# Minibinder designs against an HU family DNA-binding protein

The target was an HU family DNA-binding protein from Paracoccaceae.

Target sequence: MTDNDDINDVPADETATEAEETAMLRKREIVAHVSQDTGQSKADVRLILDSALGYMRQGLLDGNELHYPTLGKIRIKHPNREGAKPMYRLIPAKDARIAAMQESDDD

Starting minibinder: SSNSSDIEAIFVAILAIIEALAAIIEIRRLARRGGGGSGEIKKLKKIARQFANRAIGRLEKNAPDDPLAQNLIAIARRVRKNLDSIS

The two are predicted to dock like this:
Amino acid sequence: MTDNDDINDVPADETATEAEETAMLRKREIVAHVSQDTGQSKADVRLILDSALGYMRQGLLDGNELHYPTLGKIRIKHPNREGAKPMYRLIPAKDARIAAMQESDDD
Amino acid sequence: SSNSSDIEAIFVAILAIIEALAAIIEIRRLARRGGGGSGEIKKLKKIARQFANRAIGRLEKNAPDDPLAQNLIAIARRVRKNLDSIS
């Protein structure tokens, strides 16, 4: 946690206290892992990841649900109450290799 | 409008680069295990190069002056170069 150079850790209440017992996967570790897996520089990985995730964020804000097979689905619930904010639910994908076999069966 | 055309080309190119990177991950897995024949790795290299070329072509045609597009073109060219270094 103390080695995160690229993170502005704001101790906001939005980071649930209950999550402190769960390990946090941070941007720095994600970038390093993808860089190692692809052989691309961390800077190149960072630009691609930030661009792709920024697009996904904007899509969600525009009311689109997301389906990205290696991640899963993000669904949006729109409460009928006036002023209620949308709620987002991630349904994680199954293992990509297992998902490929299941797609065969479900199709 | 340049907004809709440039944005679409940029996102299509990002997805193509991601597909090229996914192919590279698979090439590296096959090379490490020794189970993939040289023909399979050659095919995956061709696919990855095609995705990188598609990204470059779209960006050069549709968003040649966009600073993000220029960065993505440079990344796609580095992806192609790195493909050649994978045995």

All structures and binding effects here were predicted, not measured, and may be mistaken.

Design 1. F11V/L68Y/L72K was predicted to bind worse than the starting design. The binder's Phe11, in helix 1, had packed against target Tyr55, while in helix 3 its Leu68 lay on target Leu47 and its Leu72 grazed target Ile48. The variant could not be placed reliably. Shrinking an aromatic side chain and putting a charge beside a hydrophobic patch were both plausible causes.

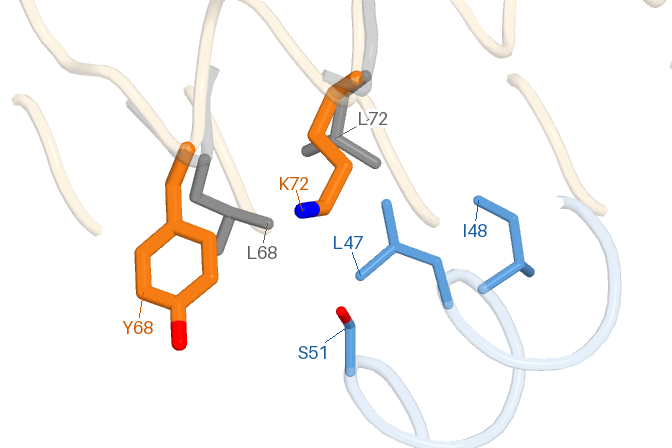
L68Y/L72K laid onto the earlier pose near target Leu47, Ile48 and Ser51, with old side chains gray, new ones orange and target residues blue. In every panel, a dashed line is a polar contact in that particular model; the text follows the consensus of the predictions, so the two can differ.

Design 2. With I24S/I75K/R78N, predicted affinity decreased. Binder Ile24 had rested on target Thr38, and binder Ile75 on target Asp44, Leu47 and Ile48. Binder Arg78 had formed a salt bridge with that same Asp44, which neutral asparagine cannot do. No dependable binding mode emerged, perhaps because both hydrophobic packing and a charge pair had been given up.

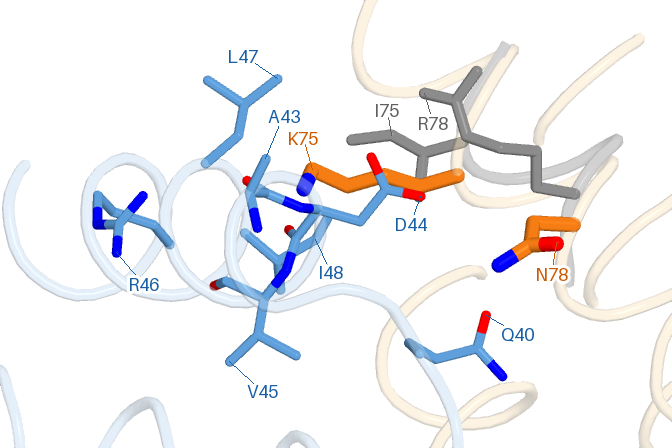
I75K/R78N laid onto the earlier pose near target Asp44, Leu47 and Ile48.

Design 3. I25A/E26K was predicted to bind better and became the best design so far. In binder helix 1, Ile25 had packed on target Asp37 and Thr38, whereas alanine kept only Asp37. Glu26 had made no lasting contact, and lysine there just reached target Gln102. A small side chain may have sat more comfortably beside the aspartate, or the charge reversal may have suited the target's acidic tail.

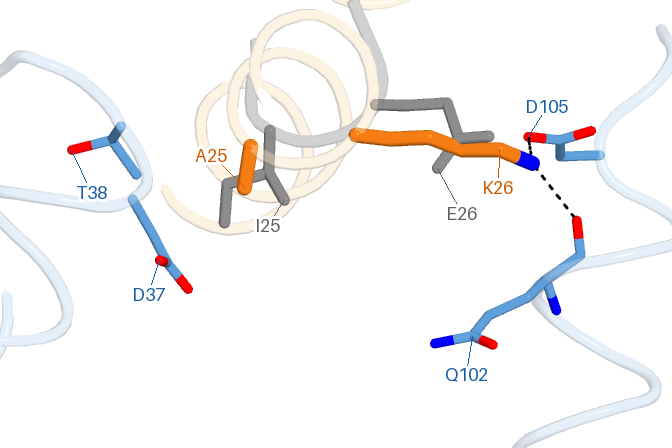
I25A/E26K with target Asp37, Thr38, Gln102 and Asp105.

Design 4. K26N/L72V/V79L left predicted affinity about the same, and was not kept. Binder Asn26 lost the lysine's light touch on target Gln102. In helix 3, Val72 brushed target Leu47 instead of Ile48, and Leu79 grazed target Gln40 as valine had. Binder Ile14 gained packing on target Ile48. The altered contacts were mostly marginal, which could explain the level result.

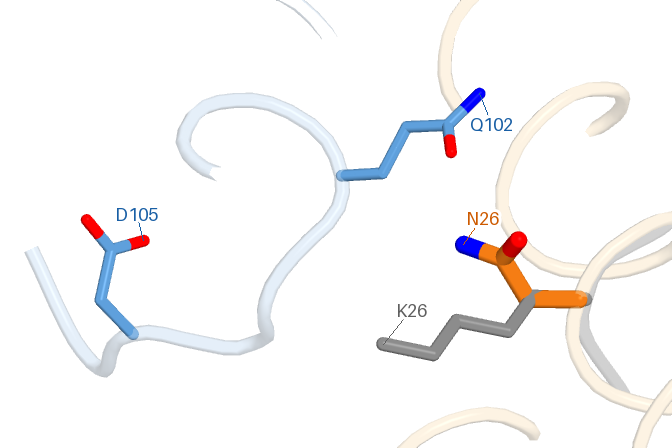
K26N with target Gln102 and Asp105.

Design 5. The modelled interaction got much weaker with I18T/I24V/L68F, and the binder's position became uncertain. Its Ile18 had packed on target Ile48, its Ile24 on target Thr38 and its Leu68 on target Leu47. Threonine brought a hydroxyl to a hydrophobic contact and valine shortened another, so helix 1 may have lost its fit, although this design alone could not clear the phenylalanine.

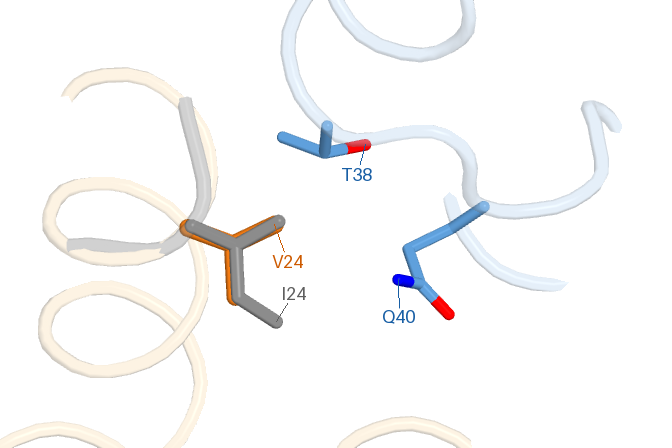
I24V with target Thr38 and Gln40.

Design 6. A25G/I47V/N71H was expected to hurt binding. Binder Gly25 only skimmed target Asp37 and Thr38, where alanine had packed on Asp37. Val47, in binder helix 2, lost a faint contact with target Asp105, and binder His71 lay on target Leu47 as asparagine had. A new salt bridge from binder Arg29 to target Asp37 did not make up the difference. Glycine may have cost both packing and helix stability.

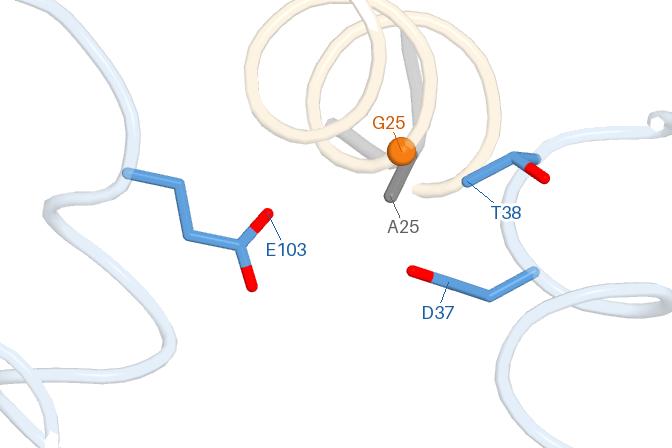
A25G with target Asp37, Thr38 and Glu103.

Design 7. K46M/L68F made little difference to predicted binding and was not carried forward. Position 46, in binder helix 2, had no steady contact with either side chain. Binder Phe68 packed on target Leu47 as leucine had, while binder Asn71 lost its contact there. The ring appeared to be tolerated, which pointed to the helix 1 substitutions as the likelier problem in design 5.

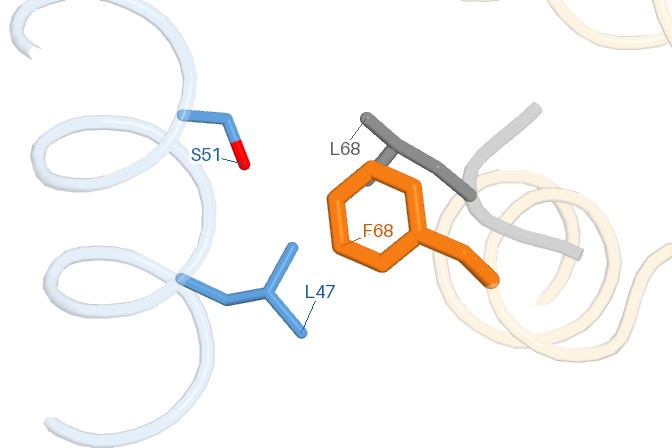
L68F with target Leu47 and Ser51.

Design 8. Predicted affinity fell sharply with I18Y/R28T, which gave no trustworthy complex. Binder Ile18 had packed on target Ile48. Binder Arg28 had lain on target Thr38 and hydrogen-bonded to the backbone of target Gln36 and Asp37, at the end of a helix. Arginine suits the exposed carbonyls at such a site, and threonine was probably too short to reach them. Tyrosine may also have crowded Ile48.

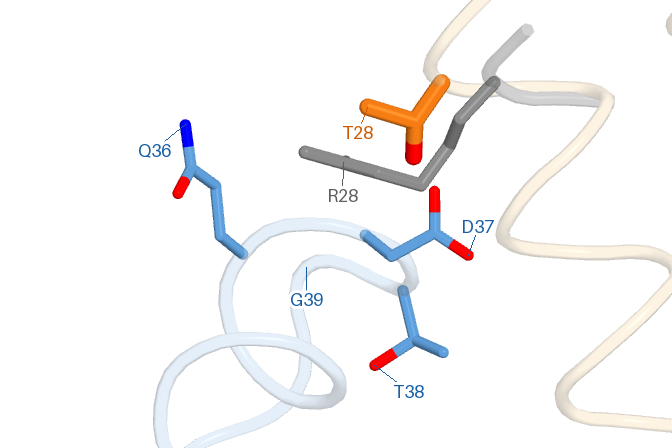
R28T with target Gln36, Asp37, Thr38 and Gly39.

Design 9. L15F/I17S/I75A was predicted to bind far worse. In the binder, Leu15 had packed on Tyr68 in a target strand, Ile17 on target Ile48, and Ile75 on target Asp44, Leu47 and Ile48. The model found no convincing placement for the variant. Two of the substitutions took hydrophobic bulk away from Ile48, and serine added polarity there, but the individual effects were not separated.

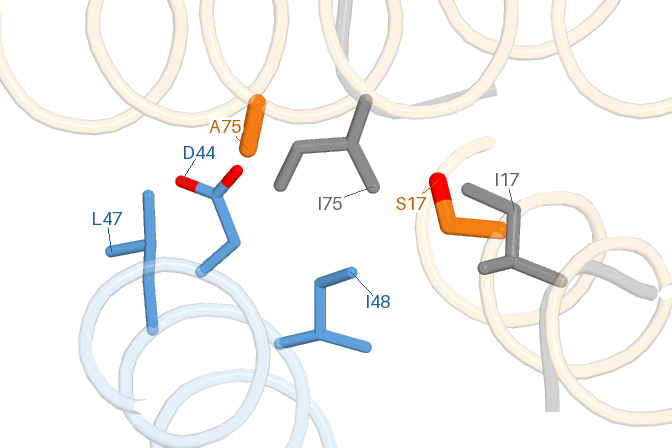
I17S/I75A with target Asp44, Leu47 and Ile48.

Design 10. L21S/I24A/R28K greatly weakened the modelled interaction and left its geometry unresolved. All three original binder residues had packed on target Thr38, with Leu21 also reaching target Gln40. Serine and alanine probably left much of that surface uncovered. Lysine preserved the charge at position 28 but lacked the flat guanidinium group with which arginine had bonded to the target backbone.

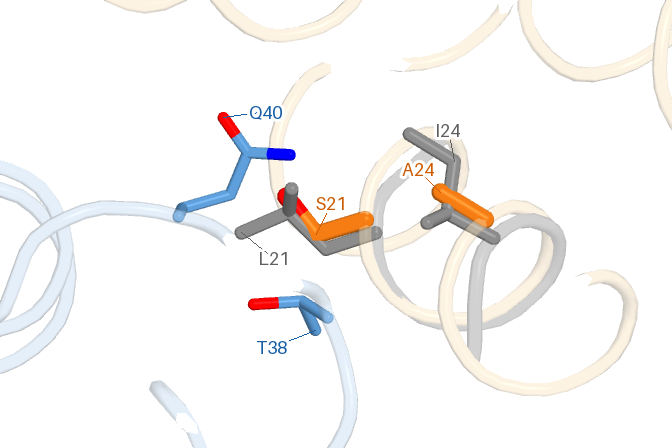
L21S/I24A laid onto the earlier pose near target Thr38 and Gln40.

Design 11. With I47K/I75A, predicted affinity increased, making this the best design so far. Binder Lys47 only grazed target Asp105, as isoleucine had, though its charge was now complementary. Binder Ala75 kept target Asp44 and gave up Leu47 and Ile48. Meanwhile, binder Leu72 gained packing on target Leu47 and binder Val79 on target Gln40, suggesting that the smaller side chain let helix 3 settle closer. I75A alone therefore seemed unlikely to explain design 9.

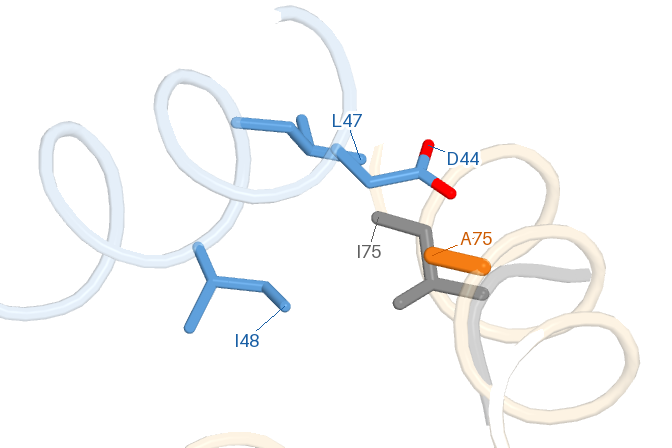
I75A with target Asp44, Leu47 and Ile48.

Design 12. F11I/R32K/N82R was expected to hurt binding badly, and its pose could not be trusted. Binder Phe11 had packed on target Tyr55, binder Arg32 had no regular partner, and binder Asn82 had hydrogen-bonded to Gln40 in a target loop. Isoleucine offered less surface to the tyrosine, and a long arginine may have been unable to reproduce the short amide's bond.

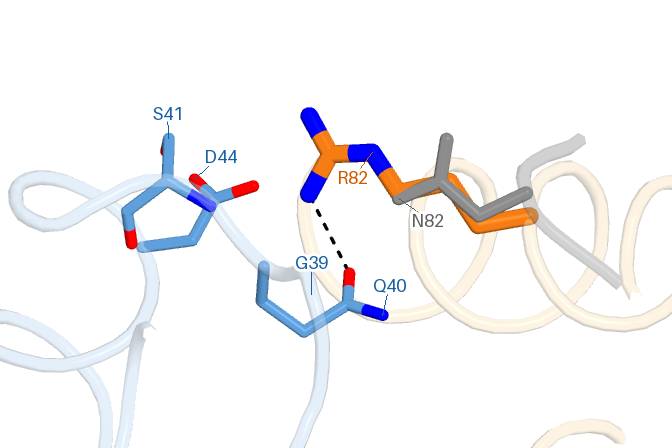
N82R with target Gly39, Gln40, Ser41 and Asp44.

Design 13. The modelled interaction got stronger with A22E/G39A/N71R, the new best design so far. Binder Glu22 made a faint new contact with target Thr70, and binder Arg71 packed on target Leu47 as asparagine had. Binder Leu15 picked up packing on target Tyr68 again. Ala39 made no steady contact, but could have stabilized binder helix 2. These modest contact changes did not clearly explain the gain.

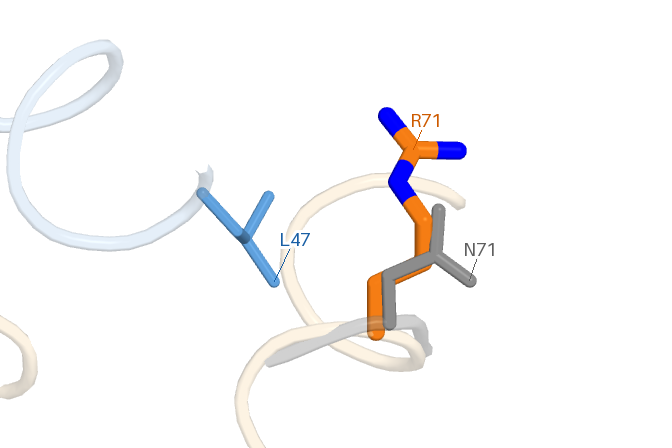
N71R with target Leu47.

Design 14. A25R/A75K was predicted to bind much worse, with no credible docked structure. The binder's Ala25 and Ala75 had packed on target Asp37 and Asp44, respectively. Positive charges might seem good partners for these aspartates, but both alanines sat close against the target, and the long replacements probably lacked room. Lysine at position 75 had also featured in design 2.

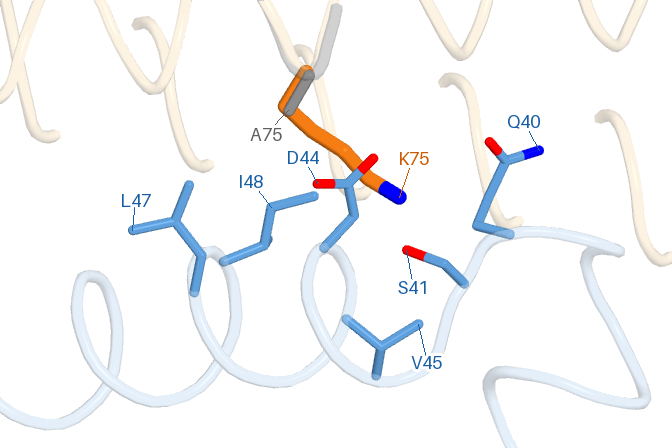
A75K laid onto the earlier pose near target Gln40, Asp44, Leu47 and Ile48.

Design 15. F11L/L21D/R28L brought a large decrease in predicted affinity, and the binder could not be positioned with confidence. By this stage its Phe11 had been packing on target Ala52, Tyr55 and Met56, and its Leu21 still covered target Thr38 and Gln40. Aspartate put a charge into that packed site, while leucine at position 28 could not donate arginine's side-chain hydrogen bonds to the target backbone. Any of the three might have contributed.

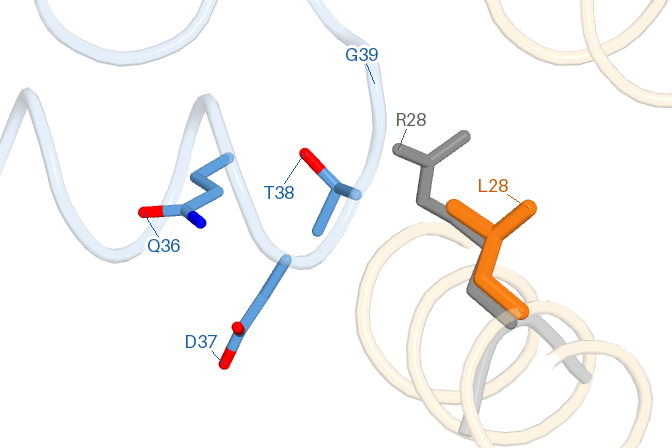
R28L laid onto the earlier pose near target Gln36, Asp37, Thr38 and Gly39.

Design 16. For F11M/I24Q/L72I, the modelled interaction was far weaker. Binder Met11 retained target Tyr55 but lost Ala52 and Met56, and binder Leu15 came off target Tyr68. Binder Gln24 traded packing on target Thr38 for a hydrogen bond to Gln40, while binder Ile72 stayed on target Leu47. Binder Asn82 gained a bond to the backbone of target Gly39. The added hydrogen bonds apparently did not repay the lost hydrophobic packing.

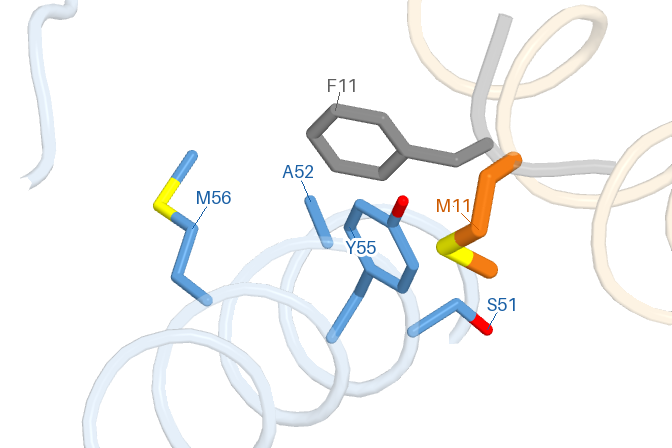
F11M with target Ser51, Ala52, Tyr55 and Met56.

Design 17. L21M/A25M/K26R was also predicted to bind far worse. Binder Met21 kept target Thr38 but exchanged Gln40 for Ile48, and binder Met25 packed on target Thr38 as well as Asp37. Binder Lys26 had by now been hydrogen-bonding to the backbone of target Gln102, whereas arginine merely brushed Gln102 and Asp106. Binder Phe11 lost target Ala52. The extra bulk may have shifted helix 1, and the lost bond may have added to the cost.

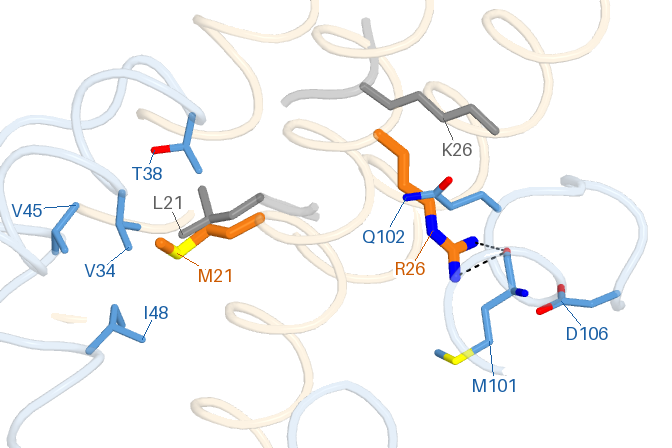
L21M/K26R with target Thr38, Ile48, Gln102 and Asp106.

Design 18. F11P/L15F/G37S was predicted to bind better and was kept. Binder Pro11 held only target Tyr55, and binder Ile7 lost its contact with that residue. However, binder Phe15 packed on target Ala52, Tyr55, Met56 and Tyr68, where leucine had reached only Tyr68. Ser37, in a binder loop, made no steady contact. The ring at position 15 seemed to take over the patch vacated by Phe11. Competition between the two rings, or I17S, could explain why L15F had fared differently in design 9.

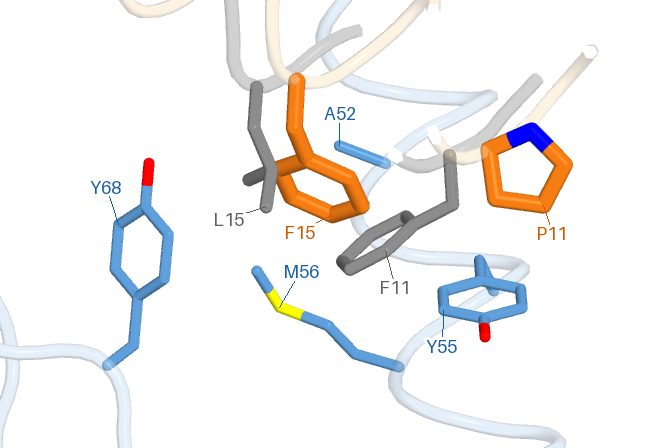
F11P/L15F with target Ala52, Tyr55, Met56 and Tyr68.

Design 18 was the best overall, with a confidently modelled interface and far better predicted binding than the start. It carried F11P/L15F/A22E/I25A/E26K/G37S/G39A/I47K/N71R/I75A.

Final sequence: SSNSSDIEAIPVAIFAIIEALEAIAKIRRLARRGGGSSAEIKKLKKKARQFANRAIGRLEKNAPDDPLAQRLIAAARRVRKNLDSIS

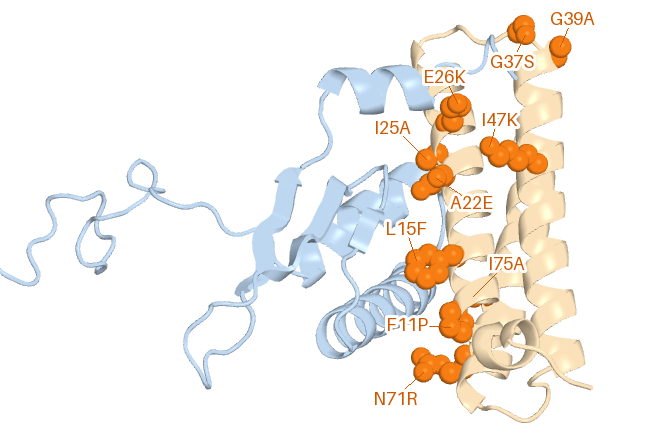
The final complex, with the target pale blue, the binder pale orange and side chains that differ from the start as orange spheres.

The predictions favored a binder with a hydrophobic face on helix 1, supported by helix 3, though substitutions always came in groups and single-position preferences remain inferences. The target patch of Ala52, Tyr55 and Met56 appeared to want an aromatic ring, from binder position 11 or, with proline there, from position 15, which also reached target Tyr68. Aliphatic side chains carried the middle of the interface: binder Ile14 on target Ser51 and Ala52, Ile17 and Ile18 on target Ile48, and Leu21 and Ile24 on target Thr38. Binder Arg71, Leu72 and Val79 added packing on target Leu47 and Gln40.

Alanine was favored at binder positions 25 and 75, opposite the target's aspartates. The polar contacts to preserve were binder Arg28 to the backbone of target Gln36 and Asp37, Lys26 to the backbone of target Gln102, Arg78 to target Asp44, and Asn82 to target Gln40. The predictions argued against polar or charged replacements at binder positions 17, 18, 21 and 24, long side chains at 25 and 75, glycine at 25, replacing Arg28, and removing the ring at 11 without supplying another.